Designing a minibinder for an Enterobacter GNAT acetyltransferase

The target is a GNAT family acetyltransferase from Enterobacter.

Target sequence: MTLRIRQATGADSTLLSELGYRIYPAHFQHLWVSDAEMKDFLDGEYALSVLEQSLKENAVSWYVAETDRPVGFMKVTWEALLPETDKKGVLLNKLYLDPAETGKNYGQMMFNSITDMARSGGKDYFWLEVLEQNAGAYRFLPEAGHALR

Starting binder: MKIRIIKNKDGGRDRYIFVFIRDKDDSDRNSASEFLAAILRFLRERGLTEYPDPDFDIPLFLF

A model of the two together, with the target as the first chain:
Amino acid sequence: MTLRIRQATGADSTLLSELGYRIYPAHFQHLWVSDAEMKDFLDGEYALSVLEQSLKENAVSWYVAETDRPVGFMKVTWEALLPETDKKGVLLNKLYLDPAETGKNYGQMMFNSITDMARSGGKDYFWLEVLEQNAGAYRFLPEAGHALR
Amino acid sequence: MKIRIIKNKDGGRDRYIFVFIRDKDDSDRNSASEFLAAILRFLRERGLTEYPDPDFDIPLFLF
Repeated sequence: MTLRIRQATGADSTLLSELGYRIYPAHFQHLWVSDAEMKDFLDGEYALSVLEQSLKENAVSWYVAETDRPVGFMKVTWEALLPETDKKGVLLNKLYLDPAETGKNYGQMMFNSITDMARSGGKDYFWLEVLEQNAGAYRFLPEAGHALR
Repeated sequence: MKIRIIKNKDGGRDRYIFVFIRDKDDSDRNSASEFLAAILRFLRERGLTEYPDPDFDIPLFLF
């Protein structure tokens, strides 16, 4: 199947909510010590009302990655202030692929699509943030995952 | 292309900010792939990610 990346509109708010609530825990639930805290995070990022508002913001764009079905999504902030500087650049807020669709180079294609748009837009800075993993939380979460049947 | 890595503390966790800085002479033909590879290498070398798949699985914890 050929991957296509399209910009989301307000009509995609329900789709993005479904994708976020499904895909994010599939990657990261084992890194969270508290399921309740992860749910609060998910509500703050992927609740329908949050997405409806985010999709109206001019500085923010959402994208759906799809084949014959949606397989992932991205969020981009086009003029984001780099921390502790006076410089603005393209922030890649989110890039998430359905774990069932790995090994097909889709993540690289999704990443390239955003960096190509930033380059075509004449943007000098492209950035993203990554939180460290906690070693204690990491061990606890993988053991819980092995209990699945 | 230049790559800058900034380490911050935020909410009791270290946060790594990866910045791609475009050169005036940069044609950008493979810059995105090189940037992503550098991010993944940095994270793996330091045990900051468990994901071994370099073609997708950046654990981009929301910042």

Every structure and every effect on binding described here comes from computation, not from an experiment.

1. Do R22F, A32G and S33E improve the binder's affinity? Prediction: yes, affinity improves, and this design becomes the incumbent, the base for further mutations. In a binder loop, F22 gives up arginine's salt bridge to target D124 but keeps the backbone hydrogen bond and adds packing against target A118, R119, Y125 and F126. On the binder's helix, G32 trades packing for a backbone bond to target Q108, while E33 bonds to target N112. Burying the aromatic ring plausibly helps, though the three mutations share the credit.

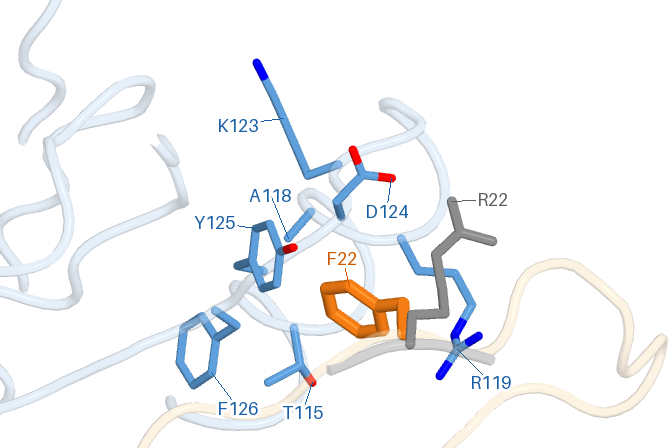
R22F beside target A118, R119, D124, Y125 and F126, with the old side chain gray, the new one orange and target residues blue. Each close-up shows one of several predicted models, with close polar atoms joined by dashes; the text counts only contacts that most of the models share.

2. What are Y16G and G47S likely to do to binding? Prediction: likely nothing, so the incumbent stays. The binder shifts, and its strand position 16 makes backbone bonds with target E132 instead of V130. Its loop position 47 only grazes the target either way. The tyrosine was bonding through its backbone, which may explain why the ring is dispensable.

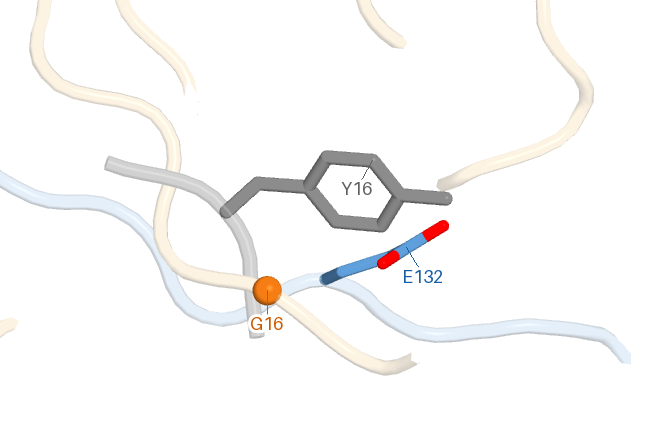
Y16G near target E132, with the old binder overlaid on the new pose.

3. Should F20S with D57N be considered a downgrade from the incumbent? Prediction: no, essentially a lateral move, and it is not kept. Binder S20 loses the ring's packing against target F126 but preserves the backbone bond between the strands. As the pose shifts, binder loop residue 57 leaves target L97, T102 and their neighbors for H27. Intact strand pairing may cushion these losses.

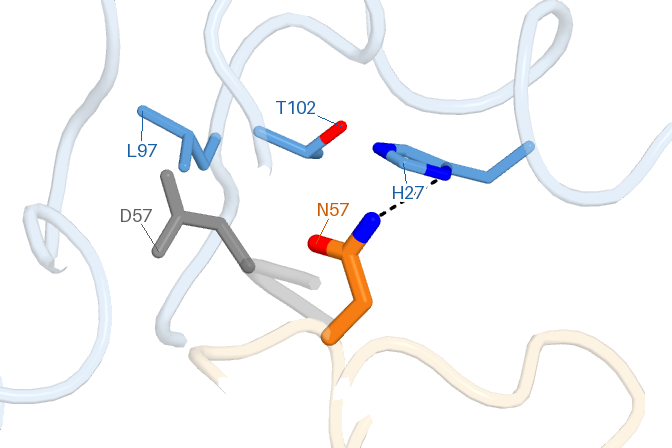
D57N with target H27, L97 and T102, the old binder overlaid on the new pose.

4. Is the F18L, Y51W design an improvement on the incumbent? Prediction: no, a step backward. Binder strand residue L18 retains the backbone bond to target L128 and the packing against V130, and also touches the side chain of L128. Binder loop position 51 stays peripheral, while neighboring E50 stops packing against target H30. These small changes do not clearly explain the drop.

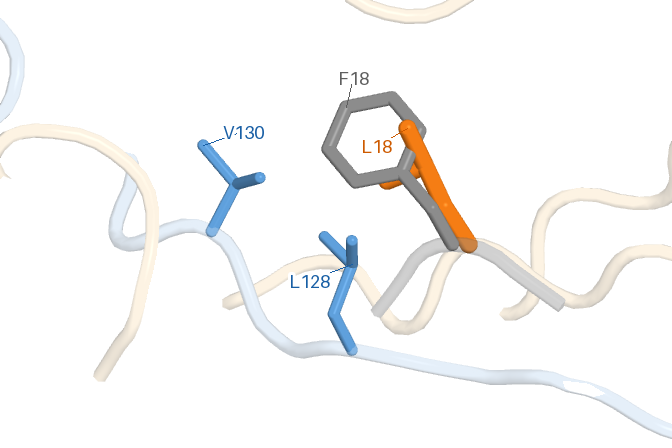
F18L beside target L128 and V130.

5. Do I17T and F56M improve affinity? Prediction: yes, it improves, and both join the incumbent. On the binder's strand, T17 loses isoleucine's contact with target P83 but still rests against W127 and E129, and now hydrogen bonds to E129. Binder loop residue 56 has no lasting contact before or after. A hydroxyl suits a neighboring carboxylate, making T17 the likelier contributor, although it is not tested alone.

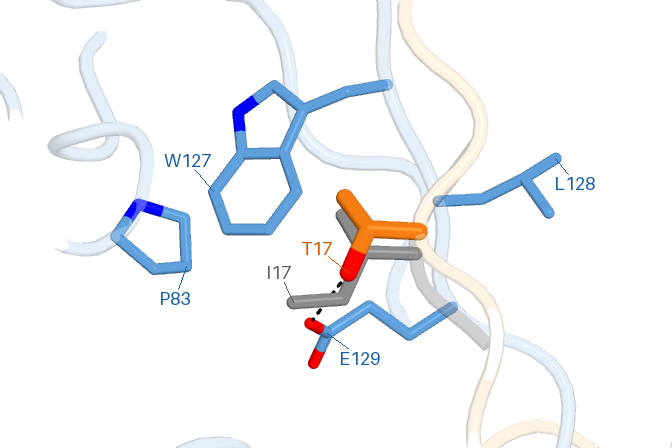
I17T among target P83, W127, L128 and E129.

6. How are R15F, G32R and F63I likely to affect binding? Prediction: likely very little, and the incumbent stands. Binder strand residue 15 loses its salt bridge to target E129. On the helix, R32 gains one to target D116 but sits near the like charge of target R119, and the binder's terminal I63 adds a backbone bond with target E129. Gains and losses may cancel.

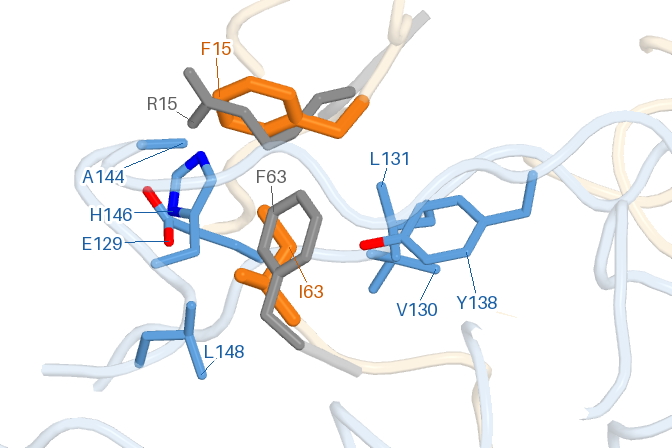
F63I and R15F around target E129, L131, Y138 and H146.

7. Is E50Q with D57N a downgrade? Prediction: no, a sideways move, with neither mutation retained. Both binder loop positions lose a negative charge and largely let go: Q50 gives up hydrogen bonds to target H30 and Q133, and N57 leaves the patch around target G107. Binder D55 picks up backbone partners at target K104 and N105, perhaps compensating.

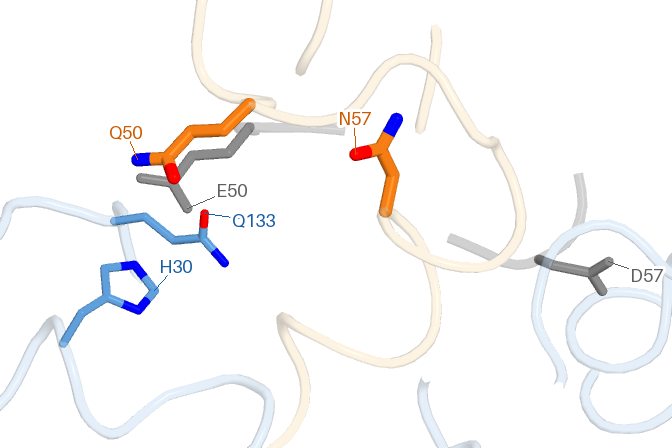
D57N and E50Q with target H30 and Q133, the old binder overlaid on the new pose.

8. Would R15Y and L60R improve on the incumbent? Prediction: no, the two designs are roughly equal, so nothing changes. Binder Y15 touches target E129 without arginine's salt bridge, and loop residue R60 exchanges contact with target L128 for H27 and Q133. With design 6, this suggests that the salt bridge at binder position 15 is replaceable.

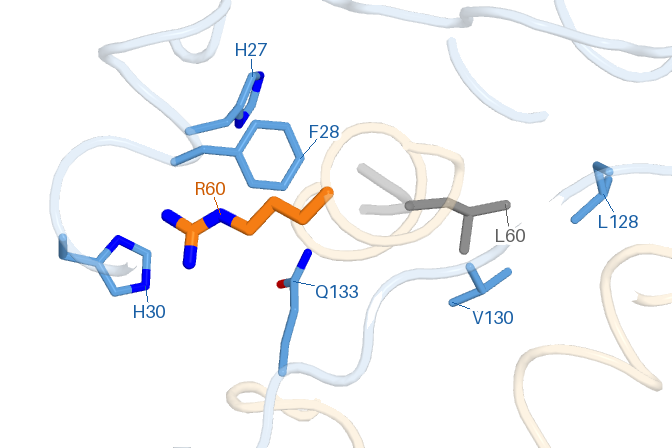
L60R with target H27, F28, L128 and Q133.

9. Do F22W and L36D raise affinity? Prediction: no, it drops sharply. Binder W22 still packs broadly but loses its backbone bond to target D124, and the pose shifts. On the binder's helix, D36 loses leucine's contact with target F111. A charge beside that hydrophobic ring is probably costly, though the bulkier tryptophan may share the blame.

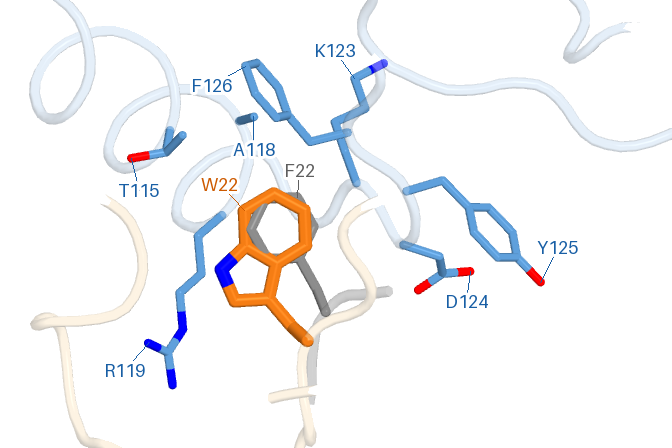
F22W among target T115, A118, R119, D124 and F126.

10. What are V19R and D57Y likely to do to binding? Prediction: likely diminish it. Binder strand residue V19 lies against target L82, Y125 and W127; arginine bonds to the target's P83 backbone but abandons both aromatics. Binder Y57 loses the aspartate's hydrogen bonds. Since the D57N designs shed those harmlessly, lost strand packing or tyrosine's bulk seems the likelier cause.

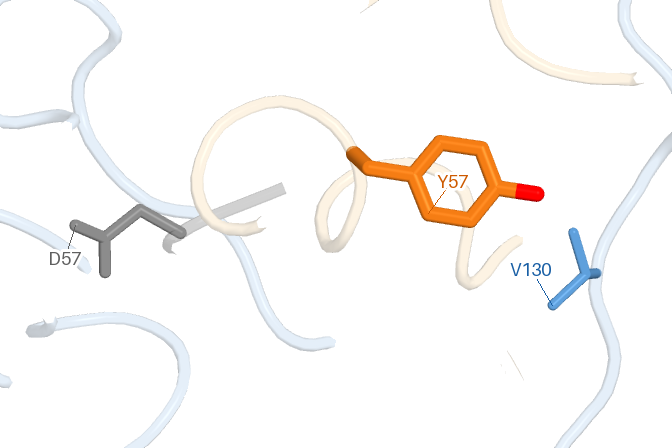
D57Y and target V130, with the old binder overlaid on the new pose.

11. Should I21T with S31E count as a downgrade? Prediction: no, an upgrade, and both carry forward. Binder strand residue T21 rests against target Y125, as isoleucine did. On the helix, E31 replaces serine's hydrogen bond to target R119 with packing and a salt bridge, while binder D23 and K24 gain contacts nearby. Charge pairing is an appealing explanation, but the two mutations are not separated.

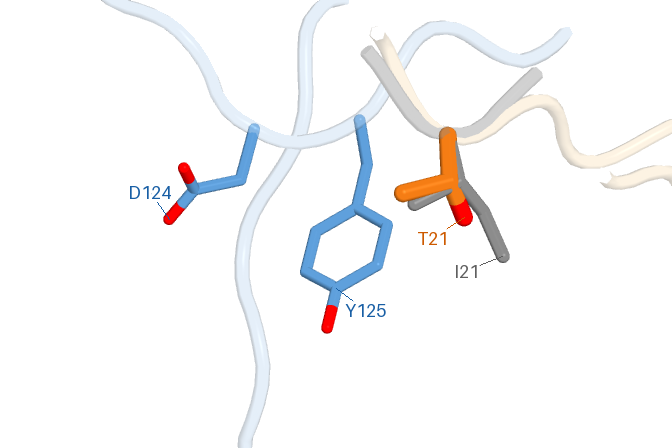
I21T beside target D124 and Y125.

12. Is the F22Y, E33G design better than the incumbent? Prediction: no, about level, and it is set aside. Binder Y22 preserves most of the ring's packing and the backbone bond to target D124, adding a bond to the target's T115 backbone. Binder G33 nearly disengages from target Q108 and N112, suggesting that the glutamate is not essential.

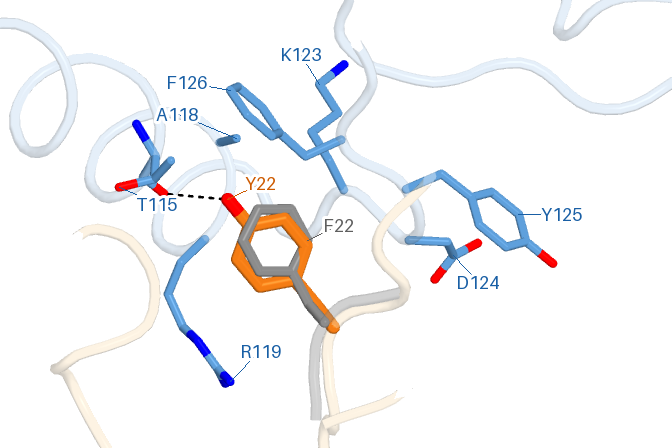
F22Y among target T115, A118, R119, Y125 and F126.

13. Do T17Y and T21W strengthen binding? Prediction: no, affinity falls. Binder Y17 reaches target P83 but loses the hydrogen bond to E129, and binder W21 finds no partner beyond target Y125. The pose shifts, and binder R13 loses its bonds to the target backbone. Two large rings may be more than this strand can accommodate.

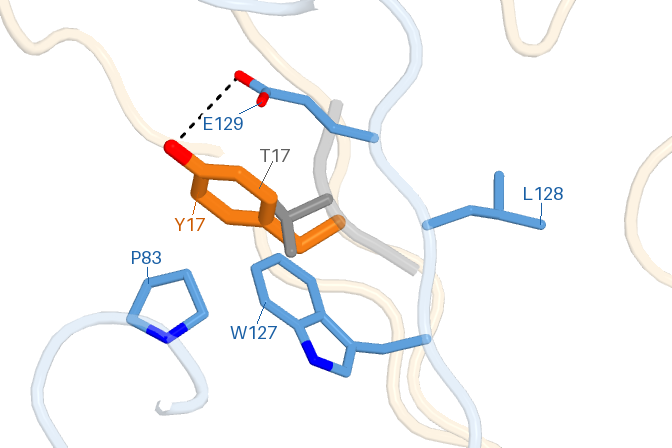
T17Y among target P83, W127, L128 and E129.

14. What should we expect from E33Y and F63N? Prediction: likely weaker binding. Binder helix residue Y33 packs against target G107, Q108 and F111 but loses the bond to N112. The binder's terminal N63 releases target K94, E129 and L131, and the pose moves. Isoleucine is tolerated there in design 6, so the tail may need a hydrophobic residue, though Y33 could also be responsible.

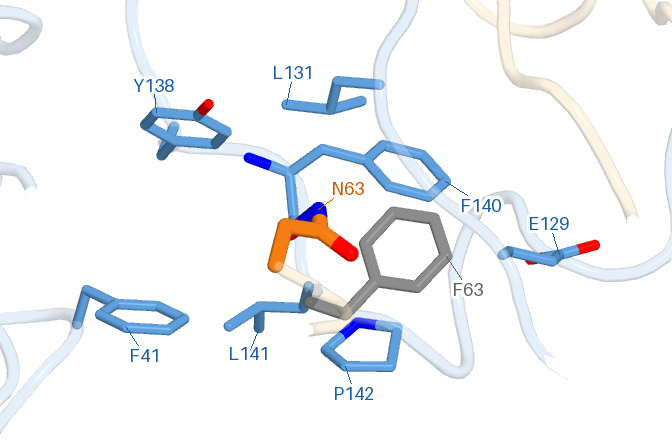
F63N with target F41, E129, L131 and Y138.

15. Is E31A with E50P a downgrade from the incumbent? Prediction: yes, a downgrade. Binder A31 cannot form the salt bridge to target R119, and binder P50 loses contact with target H30, Q133 and A135. Position 50 largely disengages without penalty in design 7, which points toward the missing salt bridge or proline's constraint on the loop.

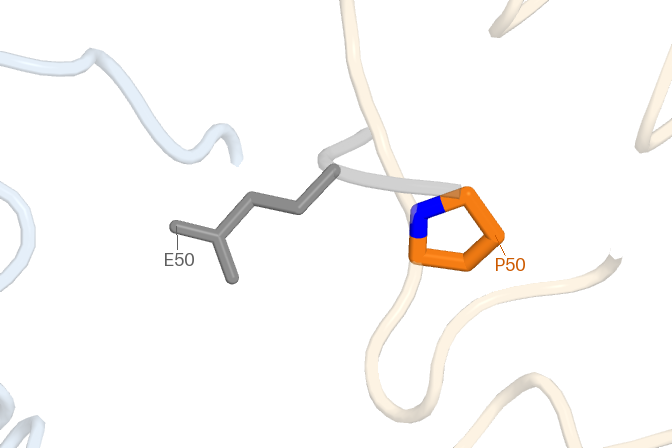
E50P with the old binder overlaid on the new pose and no target residue near enough to draw.

16. Do R13I and D55N make a better design? Prediction: no, a step back. Binder strand residue I13 packs against target L131 but cannot reproduce arginine's hydrogen bonds to the target backbone at L31 and E132. Binder loop residue 55 only brushes target G103 either way, so the loss of arginine's long polar reach is the more plausible cause.

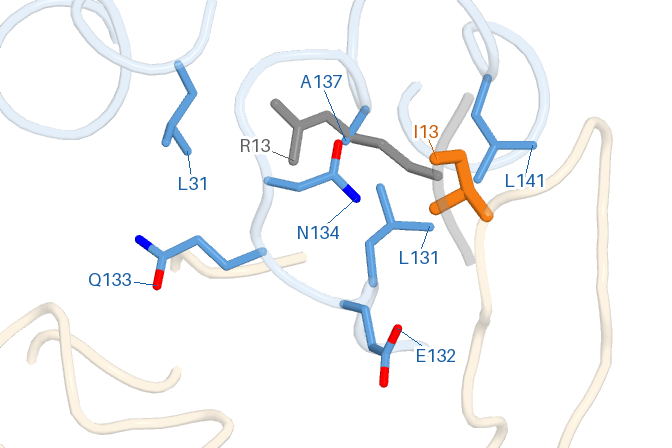
R13I with target L31, L131 and E132.

17. Does affinity improve with D14G and F22E? Prediction: no, it falls steeply. Binder strand residue G14 removes a like charge near target E132 but keeps only one backbone bond there. Binder E22 holds its backbone bond to target D124, yet its packing shrinks to target R119 alone. Replacing a well-packed ring with a charge probably does much of the damage, although the mutations are tested together.

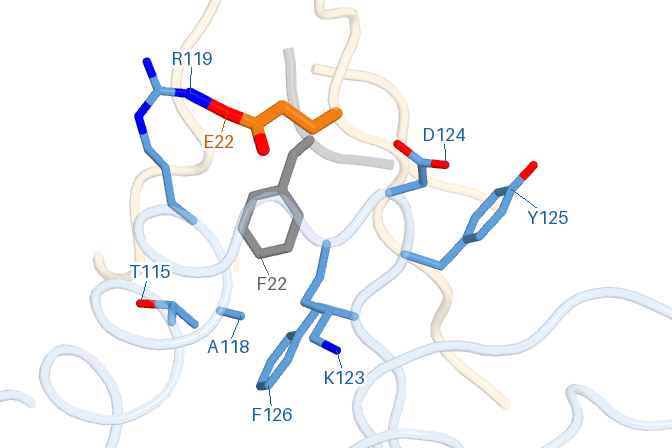
F22E among target A118, R119, D124, Y125 and F126.

18. What are F35H and D57Y likely to do to binding? Prediction: likely reduce it. Binder helix residue F35 contacts target F111, T115 and F126, whereas the smaller, more polar histidine reaches only F111. Binder Y57 detaches from target L97, T102 and G103. Poorer hydrophobic packing fits the result, but both designs containing D57Y fare worse, so it may contribute too.

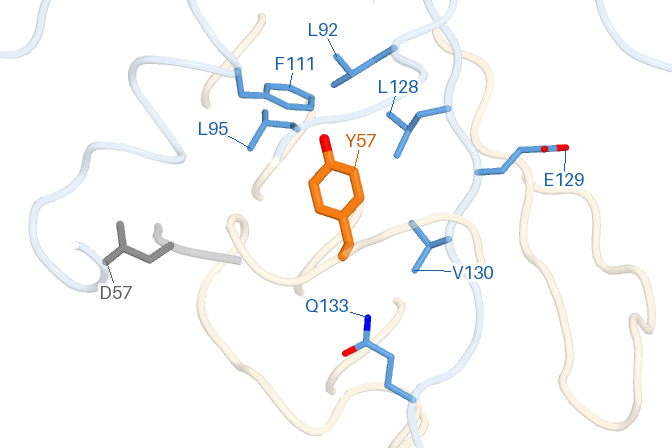
D57Y with target L92, L95, F111, L128 and V130, the old binder overlaid on the new pose.

The best overall is design 11, which carries I17T, I21T, R22F, S31E, A32G, S33E and F56M. It is predicted to bind far better than the starting binder, with a confidently modelled interface.

Final binder: MKIRIIKNKDGGRDRYTFVFTFDKDDSDRNEGEEFLAAILRFLRERGLTEYPDPDMDIPLFLF

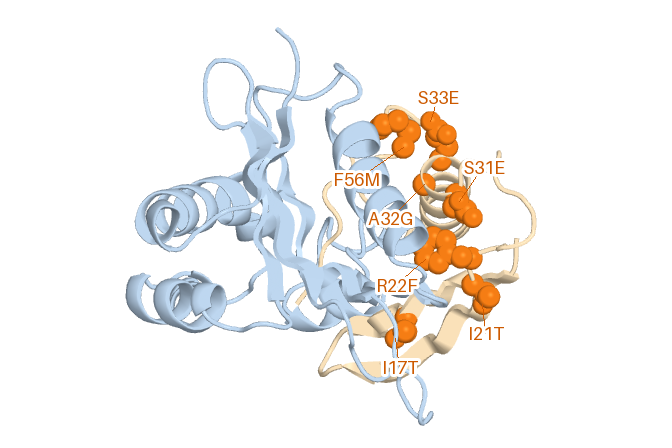
The final complex, with the target pale blue, the binder pale orange and side chains that differ from the start as orange spheres.

The predictions favor a binder whose residues 14 to 22 pair backbone to backbone with target D124 through E132. Along and beside that stretch, they favor arginine at 13, phenylalanine at 18, compact side chains such as threonine at 17 and 21 and valine at 19, and phenylalanine or tyrosine at 22. The binder's helix does best with hydrophobic F35 and L36 against target F111, and with E31 facing target R119. Its tail appears to prefer a hydrophobic residue at 63, while binder positions 15, 16 and 20 are more forgiving.

Because the mutations come in groups, these preferences are inferences. The largest predicted losses come from designs that put an acid at binder position 22 or 36, so avoid those first. The predictions also counsel against large rings at 17 and 21, arginine at 19, tryptophan at 22, proline at 50 and tyrosine at 33 or 57.